# A minibinder on a hemerythrin-like helix

The surface covered by this binder was a helical face of a hemerythrin-like domain-containing protein from Telmatospirillum. Leucine, methionine and isoleucine side chains formed a nonpolar strip along it, bordered by glutamates and neutral polar residues. All structures and binding outcomes described here came from computation, and none was measured.

Target sequence: MAGVSDTEDGVELSEEVMDGEHAAQIRLLESFERGLLENRNKDELVIVLDRLVEFTNLHFMSEEILMQQRAYPGVGVHVKEHDSLLEQVRKIQTVFNDGDQTMTVEELKTLRAWLVDHIKTKDQAFVSFLQKVRMEEV

Starting binder, 90 residues: QQSAKSLYKFLLSKLPRMKDMSPFSVKTLIKLIYDIVEDFYEARKDDDDDADVLEKLLSLIKSIIDEDDDASVSSRLSKLIDFLEEVVNQ

This is the structural model for those sequences.
């Protein structure tokens, strides 16, 4: 009960949870990309895209909650980037629903690049913060 | 480090945004919030005034997690939000 979430294991547990969520997010994005390439039924692709939007909201809010719990100084900047990424995901949703496949592919490429950069830079900065805090406690 | 009032205000900034989410997503986030509040409570349970509020908060959060009827999730989320508004505005 208390031992599942104690502070001495928090950094490693947080990293594992975030890595799993990033992998799931990328898998949903790749599933949608593959479906577009394979000319899968539009109704099926709408479902995949809706899952991507919902998971992205879920993942970002879970990160923000954790950052607040850990008193991460960069939470404000991180939230702003999350809001911008969500705007991009919703733009893809609009463009896809309007039937503009060329623009859908373009916006998806932008999202993929931005999301990868976000994970490698902003999410990694949070991980480094947690590691620094843990080492200072030892 | 983080005060109880700071935690309540933080939750109040996030919970209303969950009203537009599916019951599945609400429960997923609420489980994460439960863990955070539980950890906070364990650190302060021997502290007087906040312990009672945190216990009530955990009870309300648990009621959302345990709810099998998806239609009732939104109602329970609203009760949780109302409770936090009361606590913050005291």
């Amino acid at each position: 009960m208390a031992g599942v979430s104690d502070t001495e294991d928090g950094v490693e547990l947080s990293e594992e949870v975030m890595d799993g969520e990033h992998a799931a997010q990328i898998r949903l994005l790749e599933s949608f990309e593959r479906g577009l390439l394979e000319n899968r039924n539009k109704d099926e692709l709408v479902i995949v895209l809706d899952r991507l939007v919902e998971f992205t909201n879920l993942h970002f809010m879970s990160e923000e909650i954790l950052m607040q719990q850990r008193a991460y100084p960069g939470v404000g900047v991180h939230v702003k980037e999350h809001d911008s990424l969500l705007e991009q995901v919703r733009k893809i949703q609009t463009v896809f629903n309007d039937g503009d496949q060329t623009m859908t592919v373009e916006e998806l490429k932008t999202l993929r690049a931005w999301l990868v950069d976000h994970i490698k830079t902003k999410d990694q900065a949070f991980v480094s913060f947690l590691q620094k805090v843990r080492m200072e406690e030892v | 480090q983080q005060s109880a009032k700071s935690l309540y205000k933080f939750l109040l900034s996030k919970l209303p945004r969950m009203k537009d989410m599916s019951p599945f997503s609400v429960k997923t986030l609420i489980k994460l919030i439960y863990d955070i509040v539980e950890d906070f409570y364990e650190a302060r349970k021997d502290d007087d005034d906040d312990a009672d509020v945190l216990e009530k908060l955990l009870s309300l959060i648990k009621s959302i997690i345990d709810e099998d009827d998806d239609a009732s999730v939104s109602s329970r989320l609203s009760k949780l939000i109302d409770f936090l508004e009361e606590v913050v505005n005291q």

The binder laid its first two helices against the target's strip of L58, M61 and I65. From helix 1, F10 lay against target E64, I65 and Q68, while K14, R17 and M18 gathered around target M61. K14 and R17 also formed salt bridges with target E64. From helix 2, T28, L29, L32, I33 and I36 lined the stretch from target L58 to Q69. Near the connecting loop, binder M21 touched target N57, and S22 and S25 hydrogen-bonded to target E54.

Every change was made in the binder. Each trial was built on, and compared with, the best design so far, called the reference.

## Trial 1: F10->L, K14->D, M21->I

The changes F10->L, K14->D and M21->I came out behind in the prediction. The variant could not be placed reliably on the target, so any explanation rests on the old contacts. Aspartate at position 14 would put a negative charge beside target E64, where lysine had formed a salt bridge. Leucine might also cover target I65 and Q68 less fully than the ring had, and isoleucine might fit differently against target N57.

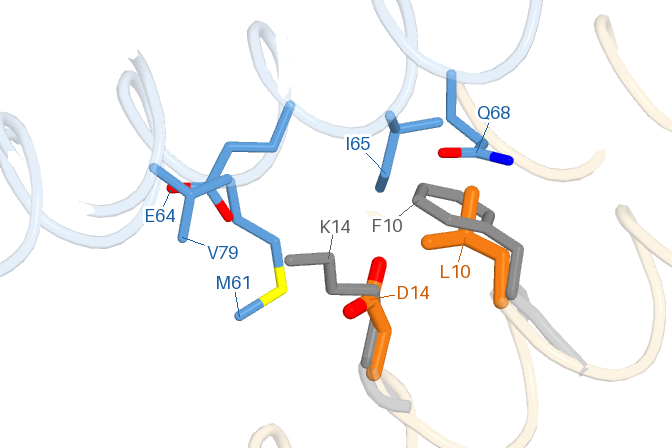
F10->L and K14->D laid onto the reference pose near target M61, E64, I65 and Q68, with old side chains gray, new ones orange and target residues blue. Only one of the repeated predictions is pictured each time, with dashes for its possible hydrogen bonds; some don't hold up in repeat predictions, and the text doesn't count them.

## Trial 2: E38->Y, D39->H

With E38->Y and D39->H in helix 2, the design ranked about the same, and the reference was kept. Position 38 had no lasting target contact as either residue. D39 had only grazed target Q69, so there was probably little to lose when histidine failed to keep that contact.

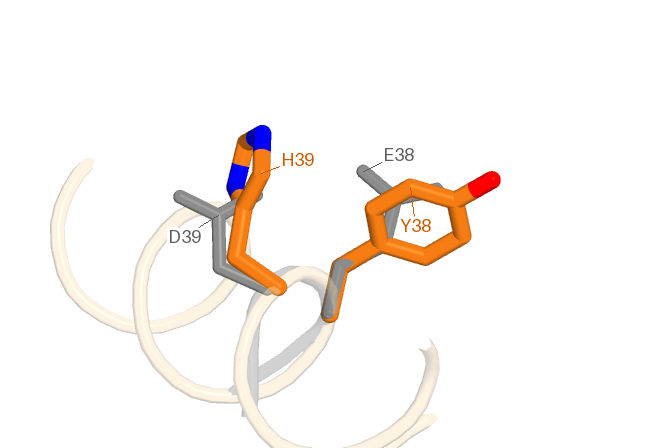
D39->H and E38->Y, with the old binder laid onto the new pose and no target residue near enough to draw.

## Trial 3: Q2->N, K14->E, L32->F, I33->Y

The predicted effect of Q2->N, K14->E, L32->F and I33->Y was negative. No dependable pose emerged. Glutamate at position 14 would turn attraction to target E64 into repulsion, and the aromatic rings may have crowded the places where L32 met target S62 and I33 met target I65. Q2 had merely brushed target Q68 and Q69, making it a less likely cause.

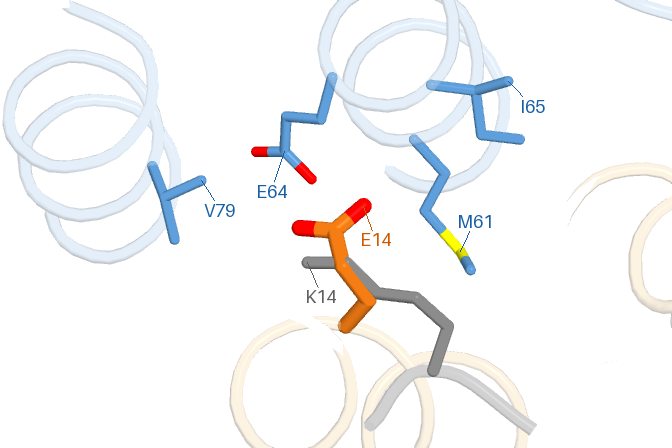
K14->E beside target M61, E64, I65 and V79.

## Trial 4: M18->S, L32->W

Combining M18->S with L32->W ranked far worse. The binding geometry became uncertain, and two opposite problems of size were plausible. Serine would withdraw most of the nonpolar surface that M18 had offered target M61, while tryptophan would need much more room than leucine against target S62.

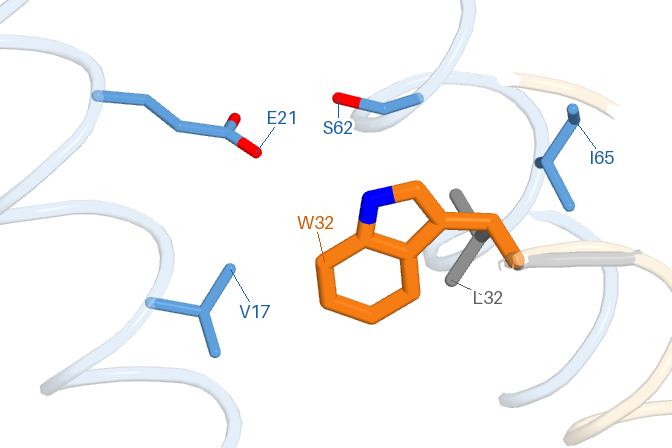
L32->W laid onto the reference pose, with target V17, E21, S62 and I65.

## Trial 5: S6->A, F10->I, L32->E

The variant carrying S6->A, F10->I and L32->E ranked worse. Its new contacts could not be established. S6 had scarcely reached target Q68, but F10 had spread across target E64, I65 and Q68, a span that isoleucine probably could not match. Glutamate at position 32 would also bring a charge into the packing against target S62, and shielding a charge from water is costly.

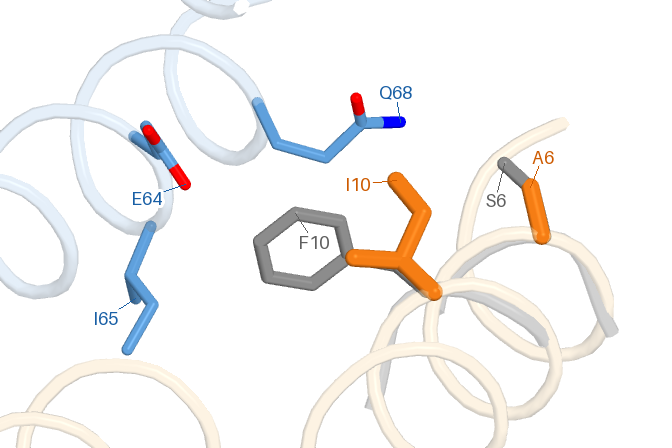
F10->I and S6->A laid onto the reference pose, facing target E64, I65 and Q68.

## Trial 6: L29->N, I36->V

Together, L29->N and I36->V had a negative predicted effect. L29 had occupied the middle of the interface, touching target L58, M61 and S62. Asparagine is similar in size, but its amide needs hydrogen-bond partners that leucine and methionine side chains supply poorly. Valine would shorten the reach of position 36 toward target I65 and Q69. Without a trustworthy pose, both explanations remained inferences.

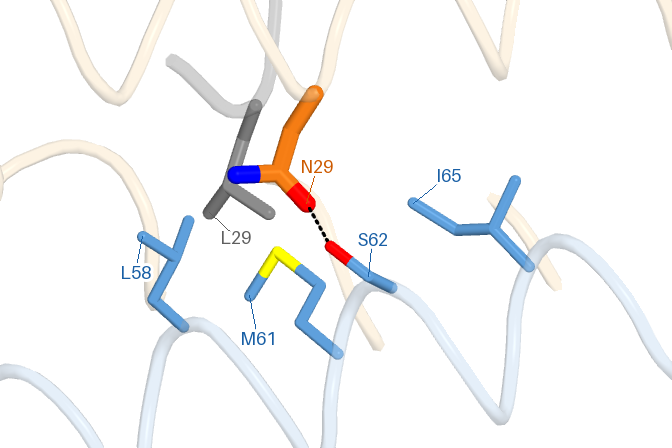
L29->N among target L58, M61, S62 and I65.

## Trial 7: S25->K, I33->W

The pair S25->K and I33->W came out far behind in the prediction, with no well-defined complex. Lysine might seem a natural partner for target E54, but serine had hydrogen-bonded to it at close range, a geometry that a long side chain may not reproduce. Alternatively, tryptophan may have been too bulky for the place I33 held against target I65.

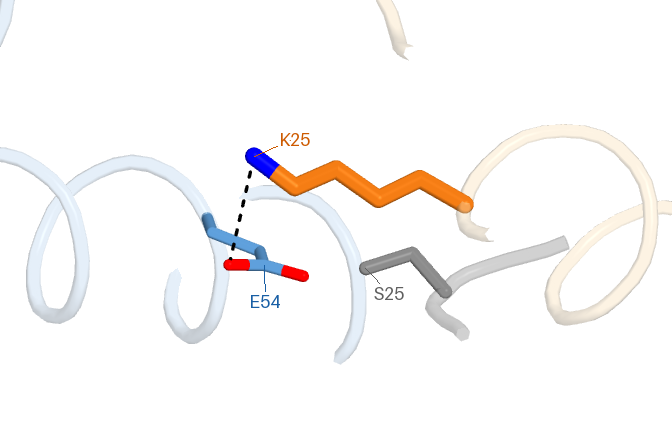
S25->K next to target E54.

## Trial 8: F10->S, S22->Y, T28->W, L29->E

Introducing F10->S, S22->Y, T28->W and L29->E had a strongly negative predicted effect. The changes removed the ring beside target I65, replaced a small hydrogen-bonding partner of target E54, added bulk at target L58 and aimed a charge at the nonpolar strip. Any of these could have mattered, and the variant's placement was too uncertain to distinguish them.

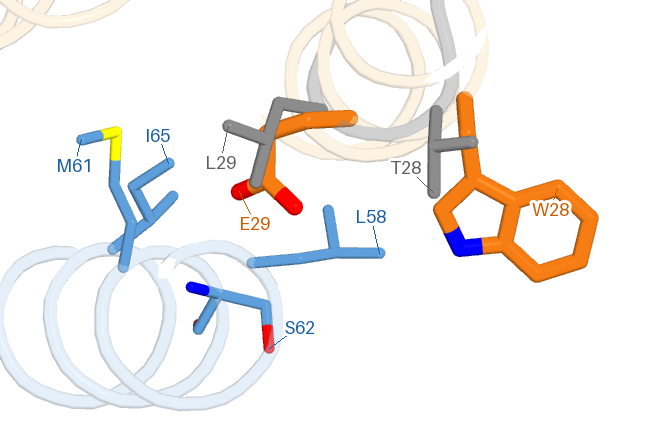
L29->E and T28->W laid onto the reference pose, with target L58, M61, S62 and I65.

## Trial 9: L29->Y, D39->W

With L29->Y and D39->W, the binder ranked far worse. It had no reliable docking arrangement. Since D39 had been marginal to the interface, the likelier cause was tyrosine, whose long, rigid ring may not fit where leucine sat among target L58, M61 and S62. A contribution from the tryptophan could not be excluded.

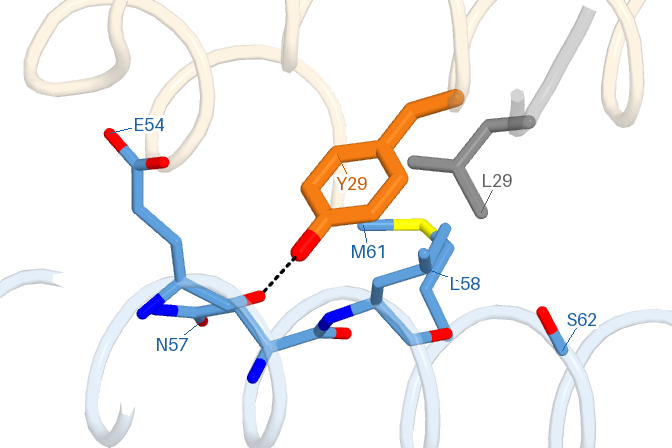
L29->Y near target E54, N57, L58, M61 and S62.

## Trial 10: F10->T, L29->Y, L32->S

The set F10->T, L29->Y and L32->S fell far behind in the prediction. Again the pose was unresolved. Besides possible crowding at position 29, small polar residues replaced the side chains that had covered target I65 and S62, probably weakening the modelled packing of both helices.

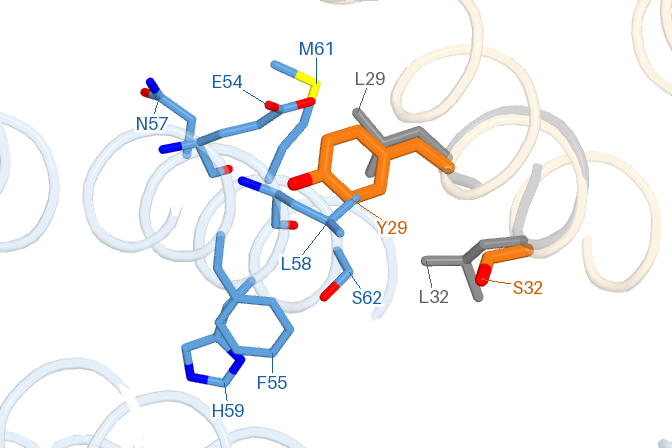
L29->Y and L32->S laid onto the reference pose, with target residues including L58, H59, M61 and S62.

## Trial 11: R17->M, E42->Y

The predicted effect of R17->M and E42->Y was roughly neutral, so the starting design remained the reference. Methionine kept arginine's packing against target M61 but gave up the salt bridge to target E64. Position 42 made no persistent contact before or after. This suggested that the charge at position 17 was dispensable, perhaps because binder K14 was still available to pair with target E64.

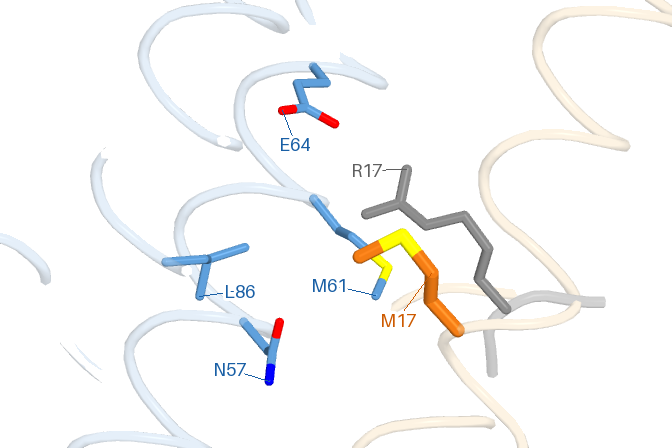
R17->M beside target N57, M61, E64 and L86.

## Trial 12: S22->T, S72->A

The variant carrying S22->T and S72->A ranked better and became the reference. In the loop, T22 preserved the hydrogen bond to target E54 and added a backbone hydrogen bond to the same residue. Threonine keeps serine's hydroxyl, and its branching may have steadied the loop in a suitable shape. Position 72, in helix 4, did not engage the target in either form, although its contribution was not tested separately.

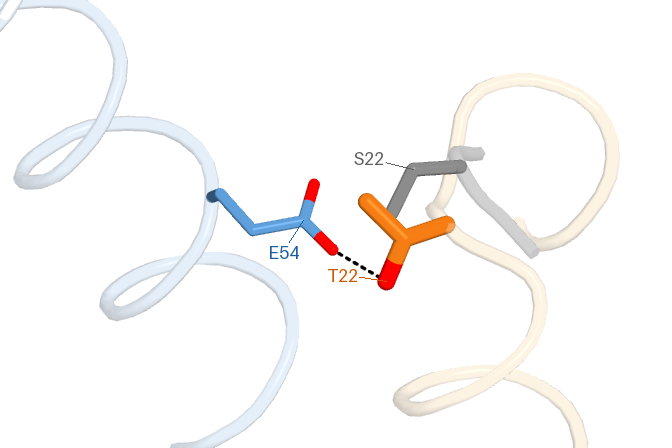
S22->T next to target E54.

## Trial 13: Q2->E, F10->Y, R17->E

The changes Q2->E, F10->Y and R17->E came out ahead in the prediction, and all were carried forward. Y10 traded packing against target I65 for packing and a hydrogen bond with target E64, while still touching target Q68. E17 lost the salt bridge to target E64, but stayed against target M61 and hydrogen-bonded to target N57. Position 2 lost its faint contact with target Q68.

Elsewhere, binder K14 gained a salt bridge to target D83, I36 reached target Q68, and D39 hydrogen-bonded to target Q69. The benefit may therefore have come from a broader resettling of the interface.

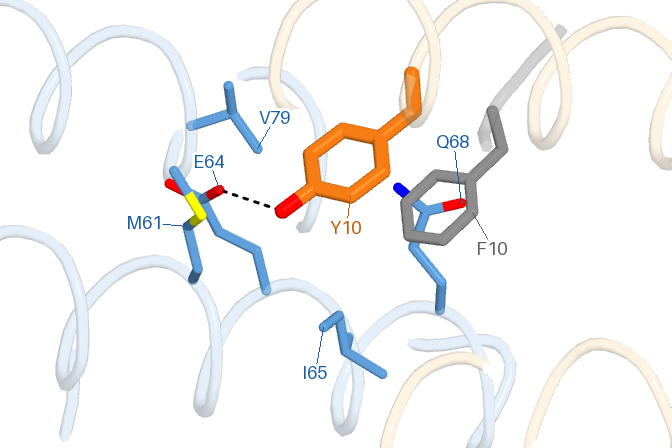
F10->Y facing target M61, E64, I65, Q68 and V79.

## Trial 14: L7->F, M18->F, T28->G, I33->M

Combining L7->F, M18->F, T28->G and I33->M had a strongly negative predicted effect. No clear binding mode remained. Glycine would remove the side chain resting on target L58 and could loosen helix 2. The changes at positions 18 and 33 reshaped the surfaces meeting target M61 and I65, where being nonpolar may not have been enough. L7 had made no steady contact, so any effect there was probably indirect.

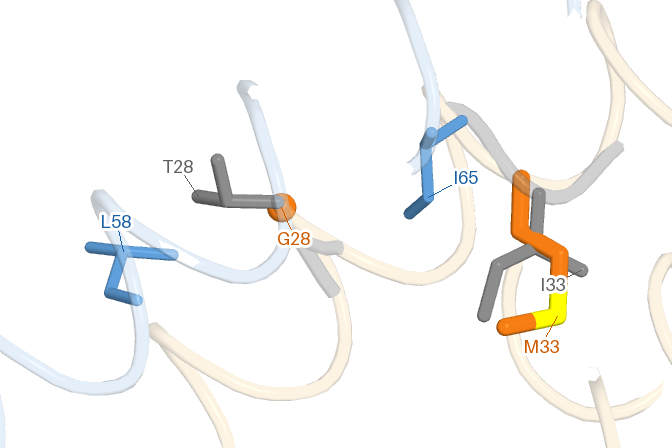
I33->M and T28->G laid onto the reference pose, with target L58 and I65.

## Trial 15: K14->N, E17->F, S25->P, L32->M

After K14->N, E17->F, S25->P and L32->M, the design ranked far worse. Its pose was uncertain, but the substitutions implied a loss of polar contacts. Asparagine could not retain the salt bridges to target E64 and D83, nor phenylalanine the side-chain hydrogen bond to target N57. Proline offered neither a hydroxyl nor a backbone NH to target E54. Methionine at position 32, facing target S62 and I65, was chemically the mildest change.

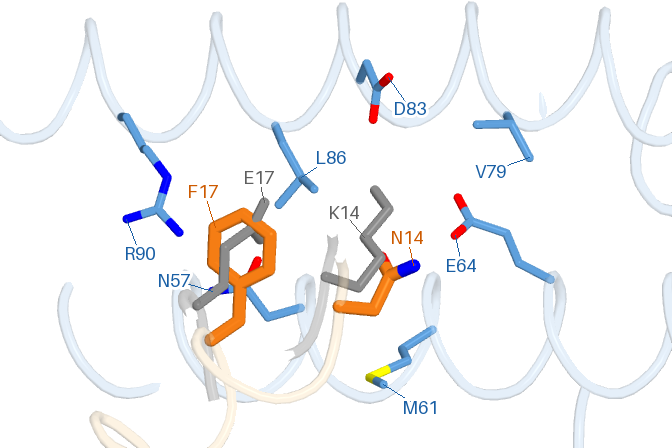
K14->N and E17->F with target residues including N57, M61, E64 and D83.

## Trial 16: Y10->F, I30->M, I36->F, E55->L

The predicted effect of Y10->F, I30->M, I36->F and E55->L was positive, making this variant the reference. F10 gave up tyrosine's contacts with target E64 and returned to target I65, keeping Q68. F36 lay against target Q68 and Q69, without isoleucine's contact with I65, and its flat ring may have suited those glutamines. Binder positions 30 and 55 had no stable target contacts before or after.

Binder E2 gained a hydrogen bond to target Q68, and M21 shifted its packing from target E54 to L58. K14 moved its packing from target M61 to E64 and lost the bridge to target D83. With so much changing together, this trial did not establish phenylalanine as preferable to tyrosine at position 10.

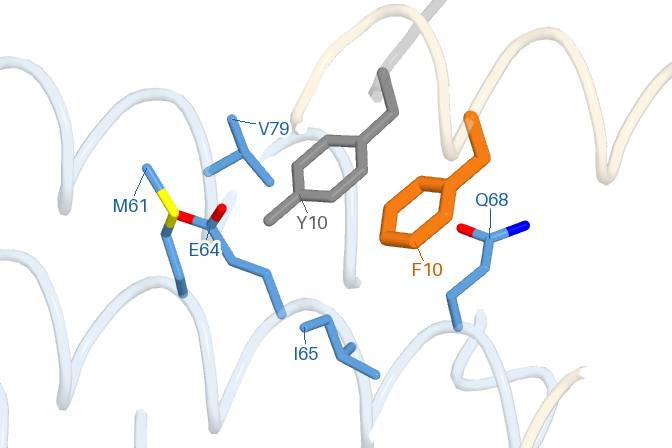
Y10->F facing target M61, E64, I65, Q68 and V79.

## Trial 17: K14->H, L29->Y

The pair K14->H and L29->Y came out far behind in the prediction, without a credible pose. Histidine is shorter than lysine and mostly uncharged at neutral pH, so it probably lost the salt bridge to target E64. Tyrosine again replaced the leucine that had fitted among target L58, M61 and S62. Its recurrence in large setbacks strengthened the case against it, though it was never tried alone.

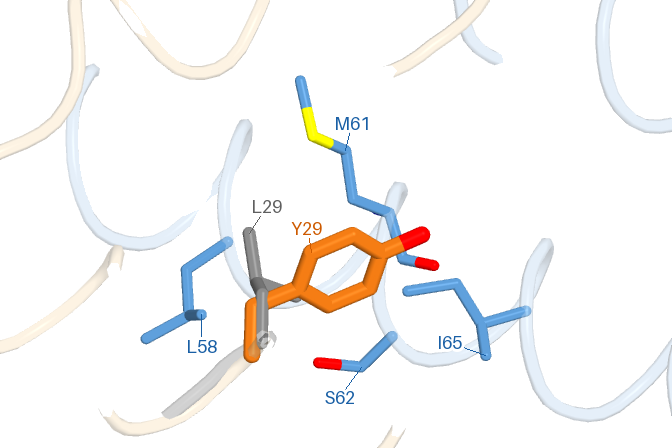
L29->Y laid onto the reference pose, among target L58, M61, S62 and I65.

## Trial 18: P23->A, V87->Q

With P23->A and V87->Q, the design came out about level in the prediction, and neither change was kept. Position 23 in helix 2 and position 87 in helix 4 lacked sustained target contacts in both designs, consistent with the neutral result.

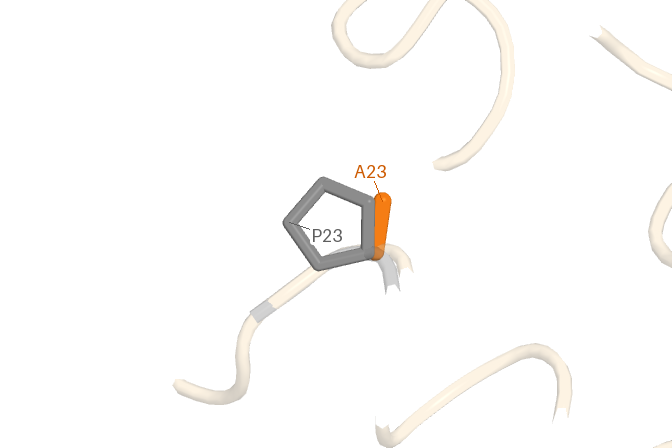
P23->A, with no target residue near enough to draw.

## The resulting design

The best design was the one from trial 16: QESAKSLYKFLLSKLPEMKDMTPFSVKTLMKLIYDFVEDFYEARKDDDDDADVLLKLLSLIKSIIDEDDDAAVSSRLSKLIDFLEEVVNQ

It carried Q2->E, R17->E, S22->T, I30->M, I36->F, E55->L and S72->A, with position 10 back at phenylalanine. It ranked far better than the start, and its interface was predicted with confidence.

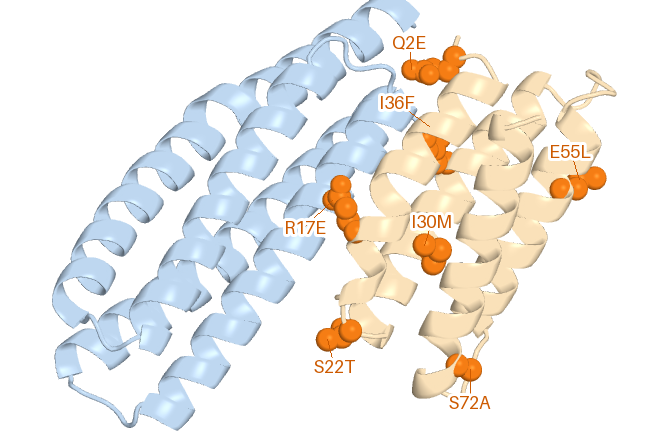
The whole final complex, with the target pale blue, the binder pale orange and side chains that differ from the start as orange spheres.

## What this target wants from a binder

The predictions favored closely fitted, mostly nonpolar side chains over target L58, M61, S62 and I65. Binder L29 sat at the center, supported by M18, M21, T28, L32 and I33. Toward target Q68 and Q69, they favored phenylalanine or tyrosine at binder position 10 and accommodated phenylalanine at 36, with E2 and D39 supplying hydrogen bonds.

Along the polar border, the favored designs had small hydroxyl residues, T22 and S25, for target E54, and lysine at position 14 for target E64. Binder position 17 accepted positive, neutral and negative side chains, all long enough to lie against target M61.

The predictions argued against polar residues or tyrosine at binder position 29, aromatic bulk at 28, 32 or 33, polar residues at 32, smaller side chains at 10, 18 or 28, and replacing K14 or S25. Because every trial combined changes, these preferences were inferred from patterns, and were best supported at the repeatedly varied positions 10, 14, 29 and 32.